# Fitting a nanobody to a restriction endonuclease

A lysine on one helix of the target, a restriction endonuclease from Gammaproteobacteria, stood out in this site. The CDR3 loop of the 124-residue starting nanobody (VHH) both paired with its charge and packed against it. Every judgement about binding below, like every structure, came from computation and not from experiment.

Target sequence: MSDFDPNIDPVDYEHYCAKVLRGHGWDVRTTQATGDHGVDVIASKNGRKGAIQCKRYSSPVGNKAVQEVCAGMRYIGGSFCAVVSNADYTRSAKQLAQSLGVLLLHHDELRLLEEKILN

Starting nanobody: QVQLVESGGGLVQAGGSLRLSCAASRRLSVFSAMAWFRQAPGKEREFVAKIRTYNDDTTYGDSVKGRFTISRDKGKNTVYLQMDSLKPEDTAVYYCAADRDAISLYEEEDYDYWGQGTQVTVSS

In silico complex, binder last:
Amino acid sequence: MSDFDPNIDPVDYEHYCAKVLRGHGWDVRTTQATGDHGVDVIASKNGRKGAIQCKRYSSPVGNKAVQEVCAGMRYIGGSFCAVVSNADYTRSAKQLAQSLGVLLLHHDELRLLEEKILN
Amino acid sequence: QVQLVESGGGLVQAGGSLRLSCAASRRLSVFSAMAWFRQAPGKEREFVAKIRTYNDDTTYGDSVKGRFTISRDKGKNTVYLQMDSLKPEDTAVYYCAADRDAISLYEEEDYDYWGQGTQVTVSS
Repeated sequence: MSDFDPNIDPVDYEHYCAKVLRGHGWDVRTTQATGDHGVDVIASKNGRKGAIQCKRYSSPVGNKAVQEVCAGMRYIGGSFCAVVSNADYTRSAKQLAQSLGVLLLHHDELRLLEEKILN
Repeated sequence: QVQLVESGGGLVQAGGSLRLSCAASRRLSVFSAMAWFRQAPGKEREFVAKIRTYNDDTTYGDSVKGRFTISRDKGKNTVYLQMDSLKPEDTAVYYCAADRDAISLYEEEDYDYWGQGTQVTVSS
């Protein structure tokens, strides 16, 4: 939390999220193919692999991010998916994420990712 | 199953204090936020206070700011509402609420989990 720069540009935001996850025991790979499959970060731990989309926005995150990361999870053969953002999410994004089983997180919740998957 | 159980309500004189508790059946870290709402007879449910579980950021409704404090117990699955300088206008059923998602959390529709409420009555 204290390491986060609120003026971080979007590319550095992905690396920040990856760094936090690595610090909590995740095997993490950032991807070159942004936008095609909706996966910015692929994270693995204890036999679980997931797709993560990192959104550094000034306004609430909408349905598109949820749809994209869900599709990305299926593309990589993962067992979970999440959107991570500095911003809030719209109510419709929450509803869609609940229907599709997508986690919606603030980047300060990344340290709790494993617990959130299991609960 | 998520269950939230409020306690600590009762009758108190104006100017007095009361502390409400909300016990959750899950670790608080499962939720992104926990909150208190209240509903007076014939009125809509009103946002009182929230706490973000991952950084302890707190937010208060204008009518209670400076008088009420939301907090949580780091060793228990419990959230508190300390209510000081109580007024008759604070008379209401107080509800504990929780949500798993990082969304705007000022409206009752933003919260998926609710307790059954505890009555607070402030007499003059």

That lysine was K94, counting sequentially along each chain rather than by an antibody scheme. Replacements were all in the nanobody, and each design was built from and compared with the reference, the best design up to that point.

## 1. N55→T

N55 in CDR2 only grazed target D108. With threonine there, the design ranked far lower than the starting reference and could not be placed reliably on the target. So slight a contact did not explain the loss, though a β-branched residue may have disturbed the loop's shape.

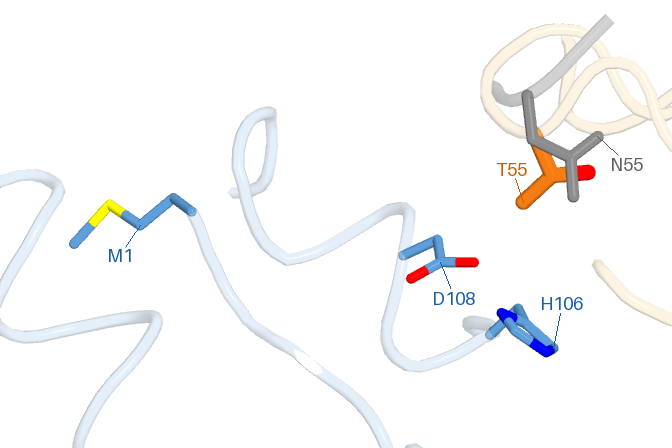
N55→T near target M1, H106 and D108, with the old side chain in gray, the new one in orange and target residues in blue. These views use one predicted model apiece and draw its polar contacts as dashes; some don't hold up in repeat predictions, and the text doesn't count them.

## 2. Y54→W + D101→L

Y54 in CDR2 lay against target H106, D108 and E109 and made a backbone hydrogen bond to R111, while D101 in CDR3 rested on target K94. The pair ranked lower, with no trustworthy binding geometry. Tryptophan may have been too bulky for the tyrosine's place, but the two effects could not be separated.

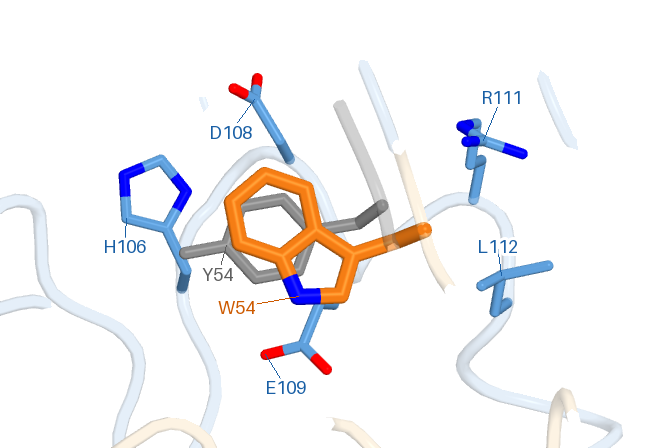
Y54→W with target H106, D108, E109, R111 and L112.

## 3. S29→H

S29 in CDR1 touched target L112 and hydrogen-bonded to E115. Histidine ranked higher, and this design became the reference.

H29 kept the L112 contact without the hydrogen bond, and elsewhere binder D101 gained contact with target L104. The imidazole ring plausibly covered the leucine better than a small hydroxyl could, although the change in CDR3 may also have contributed.

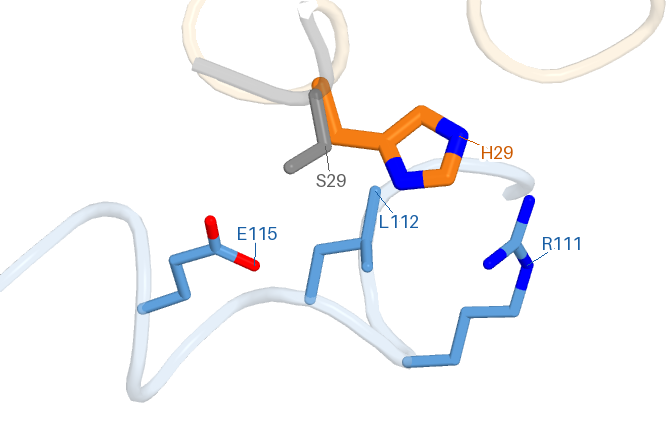
S29→H beside target R111, L112 and E115.

## 4. A102→D

A102 in CDR3 shared a main-chain hydrogen bond with target Y89 and nestled against Y89 and H106. Aspartate ranked far lower, and no dependable complex emerged. A carboxylate was probably costly to bury so near the target's acidic D88 and E109.

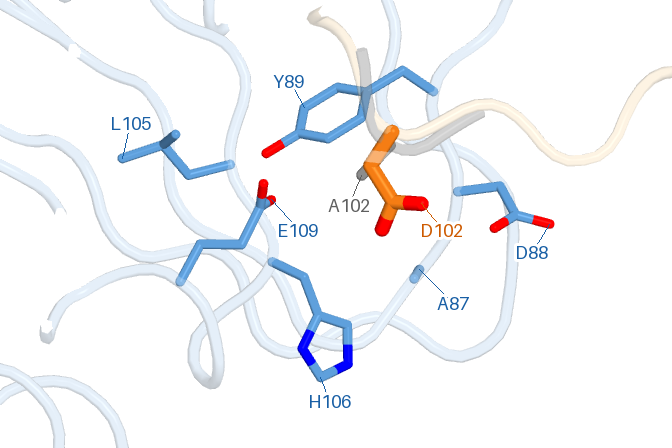
A102→D among target A87, D88, Y89, L105, H106 and E109.

## 5. I103→Y

I103 in CDR3 sat against target Y89 and K94. The tyrosine design ranked far lower, its position on the target uncertain. Isoleucine likely suited the aromatic ring and the lysine's hydrocarbon stem in a way that a longer, flat side chain could not.

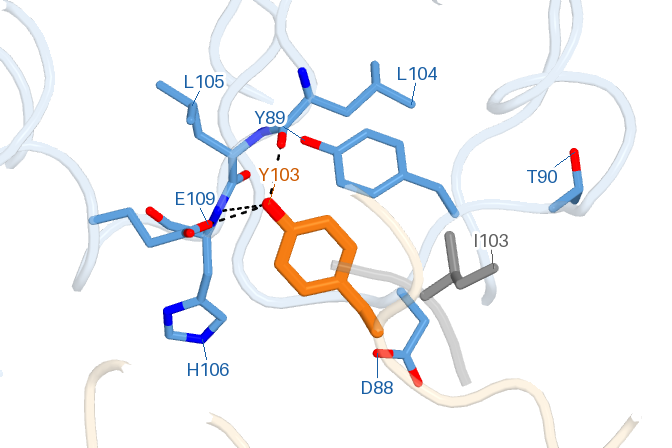
I103→Y with target D88, Y89, T90, L104, L105, H106 and E109.

## 6. I103→R

The same isoleucine, in contact with target Y89 and K94, was replaced by arginine. This too ranked far lower and gave no reliable arrangement. Positive charge near K94 may have hurt, but taken with the tyrosine result, it suggested a need for compact, nonpolar packing.

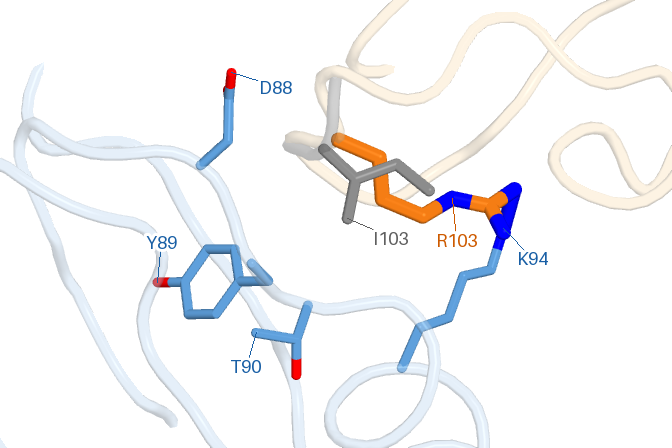
I103→R near target D88, Y89, T90 and K94.

## 7. R100→H

R100 in CDR3 hydrogen-bonded to the backbone of target N119. Histidine sent the design far lower in the ranking and left its contacts unresolved. The shorter, mostly neutral side chain presumably lacked arginine's reach or charge.

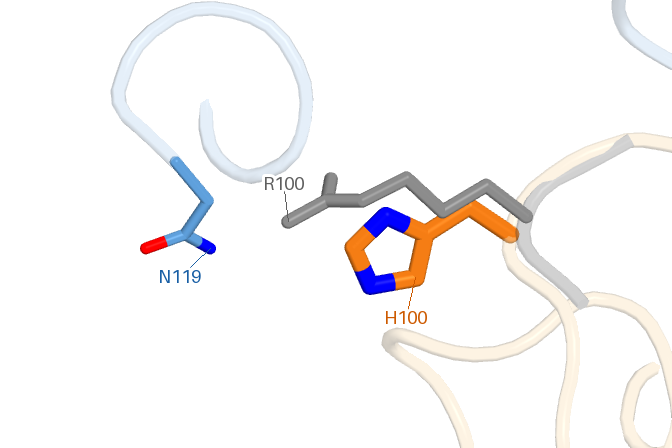
R100→H beside target N119.

## 8. S32→T

S32 in CDR1 formed a hydrogen bond with target E109. Although threonine preserved the hydroxyl, it ranked far lower, with no credible placement. The added methyl group may have crowded the position or turned the hydroxyl away.

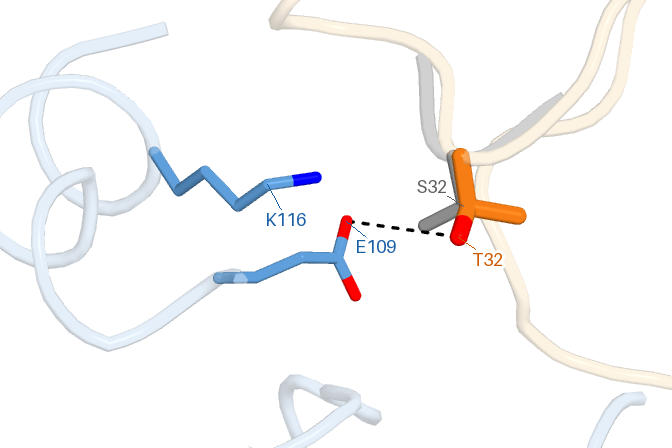
S32→T with target E109 and K116.

## 9. A102→R + S104→I

A102 bonded through its backbone to target Y89 and touched Y89 and H106, while S104, also in CDR3, leaned on target D88. Together the replacements ranked far lower, and the binding mode was undefined. Added bulk in a close-fitting stretch was a plausible cause, though neither could be blamed individually.

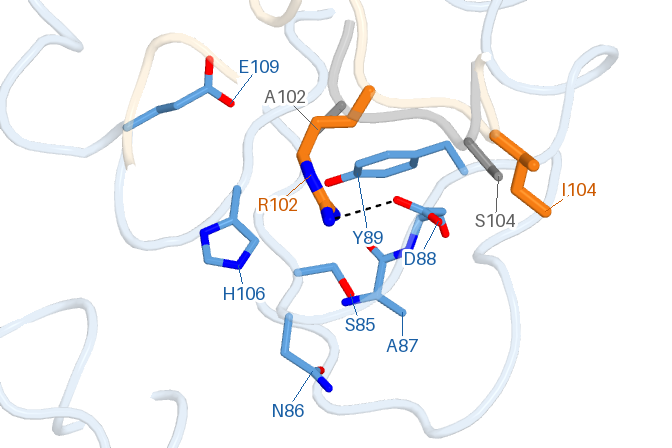
A102→R + S104→I near target S85, N86, A87, D88, Y89, H106 and E109.

## 10. H29→S + I103→P

H29 covered target L112, and I103 met target Y89 and K94. The combination ranked far lower and yielded no convincing complex. Since serine merely restored the starting residue, proline was the likelier cause, perhaps by constraining the backbone next to the hydrogen bond with target Y89.

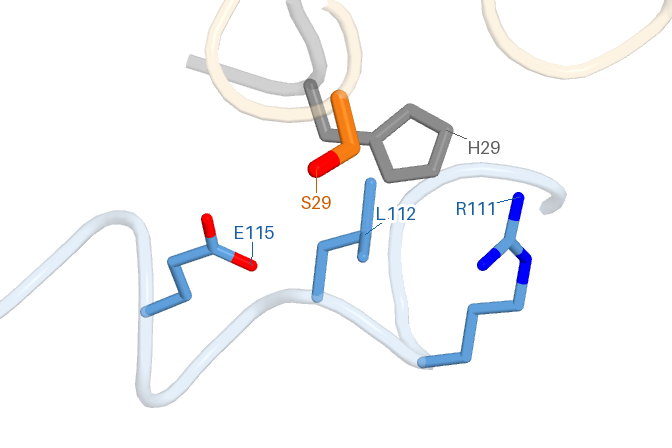
H29→S with target R111, L112 and E115.

## 11. D101→F

D101 lay against target K94 and L104. With phenylalanine the design ranked higher and took over as the reference, retaining H29.

F101 kept both contacts and added target Q98. An aromatic ring probably matched the leucine and the nonpolar stems of lysine and glutamine better than a carboxylate did. The gain came despite binder A102 losing contact with target H106, and binder E109 losing its salt bridge to target R91.

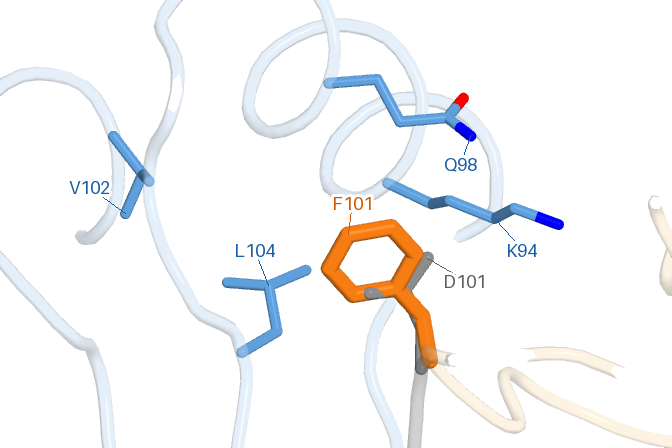
D101→F among target K94, Q98, V102 and L104.

## 12. F31→G

F31 in CDR1 made only marginal contact with target K116. Glycine ranked far lower, and the nanobody found no well-defined position. The contacts offered little explanation; the ring may have supported CDR1 from within, whereas glycine would loosen it.

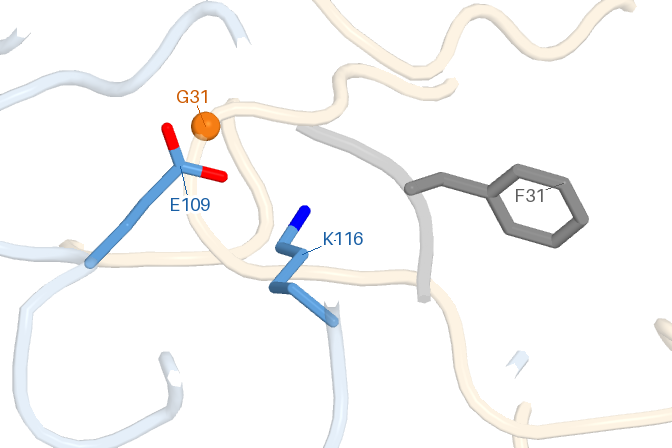
F31→G, overlaid on the earlier design's pose, near target E109 and K116.

## 13. V30→Y + A102→T

V30 in CDR1 touched target N119 and made a backbone hydrogen bond to K116. In this reference, A102 only brushed target D88. The double replacement ranked higher, and both changes were carried forward.

Y30 stayed against target N119 but lost the K116 bond. T102 made the main-chain hydrogen bond with target Y89 that alanine had made earlier, and binder N55 gained one to target D108. The loops may have seated better overall, but the credit could not be assigned to either replacement alone.

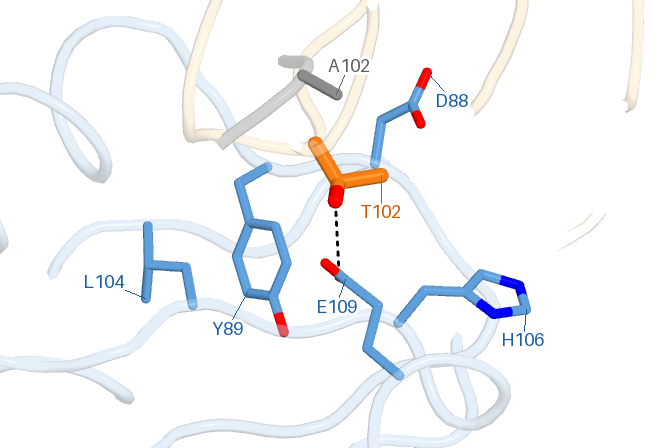
A102→T with target D88, Y89, L104, H106 and E109.

## 14. S32→Y

S32 still hydrogen-bonded to target E109 in the new reference. Tyrosine ranked far lower, with no interface that could be trusted. As with threonine, keeping a hydroxyl was not enough, which suggested that space was limited.

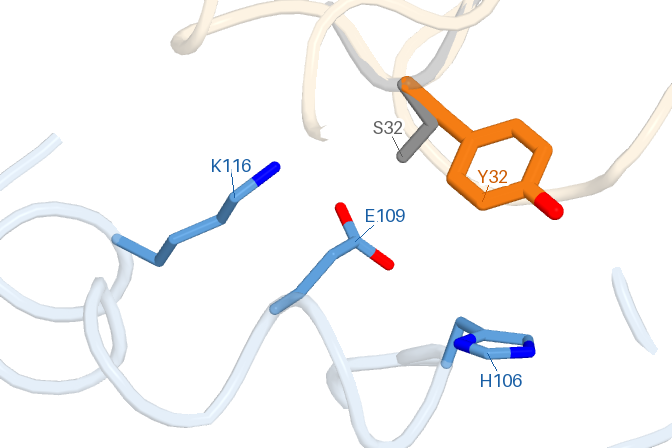
S32→Y near target H106, E109 and K116.

## 15. R100→I

By now R100 only skimmed target K116 and N119. Isoleucine nevertheless ranked far lower and left the complex uncertain. Those faint contacts did not account for it, but both replacements here hinted that arginine's length or charge helped organize CDR3.

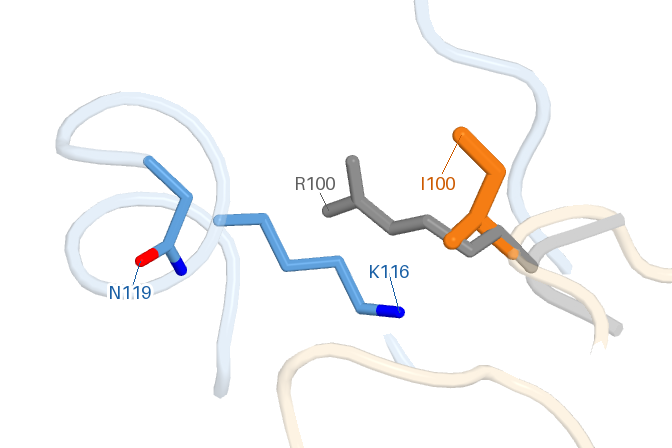
R100→I beside target K116 and N119.

## The final design

Design 13 was the best overall, carrying S29→H + V30→Y + D101→F + A102→T. It ranked far higher than the start, and its interface was predicted with moderate confidence.

Final nanobody: QVQLVESGGGLVQAGGSLRLSCAASRRLHYFSAMAWFRQAPGKEREFVAKIRTYNDDTTYGDSVKGRFTISRDKGKNTVYLQMDSLKPEDTAVYYCAADRFTISLYEEEDYDYWGQGTQVTVSS

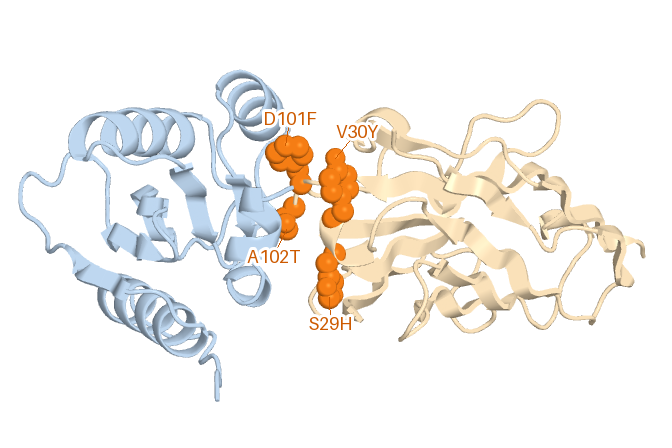
The whole final complex, with the target in pale blue, the nanobody in pale orange and side chains that differ from the start as orange spheres.

## What the predictions favored

The modelled interface matched charges across the site. Binder D99 and D112 paired with target K94, and binder D110 with target R91, while binder R52 and R27 met target D88 and E115, respectively. These positions were never varied, so their importance was inferred from the structure alone.

In CDR3, the predictions favored an aromatic ring at 101 against target K94, Q98 and L104, a small uncharged residue at 102 allowing the backbone bond to target Y89, and isoleucine at 103. In CDR1, they favored histidine at 29 over target L112 and serine at 32 for target E109, and accepted tyrosine at 30. In CDR2, Y54 covered target H106, D108 and E109.

The predictions argued against enlarging binder S32, putting charge at 102, or exchanging I103 for a bulky residue or proline. They also favored keeping binder F31, N55 and R100, where light contact with the target did not mean a position was free to change.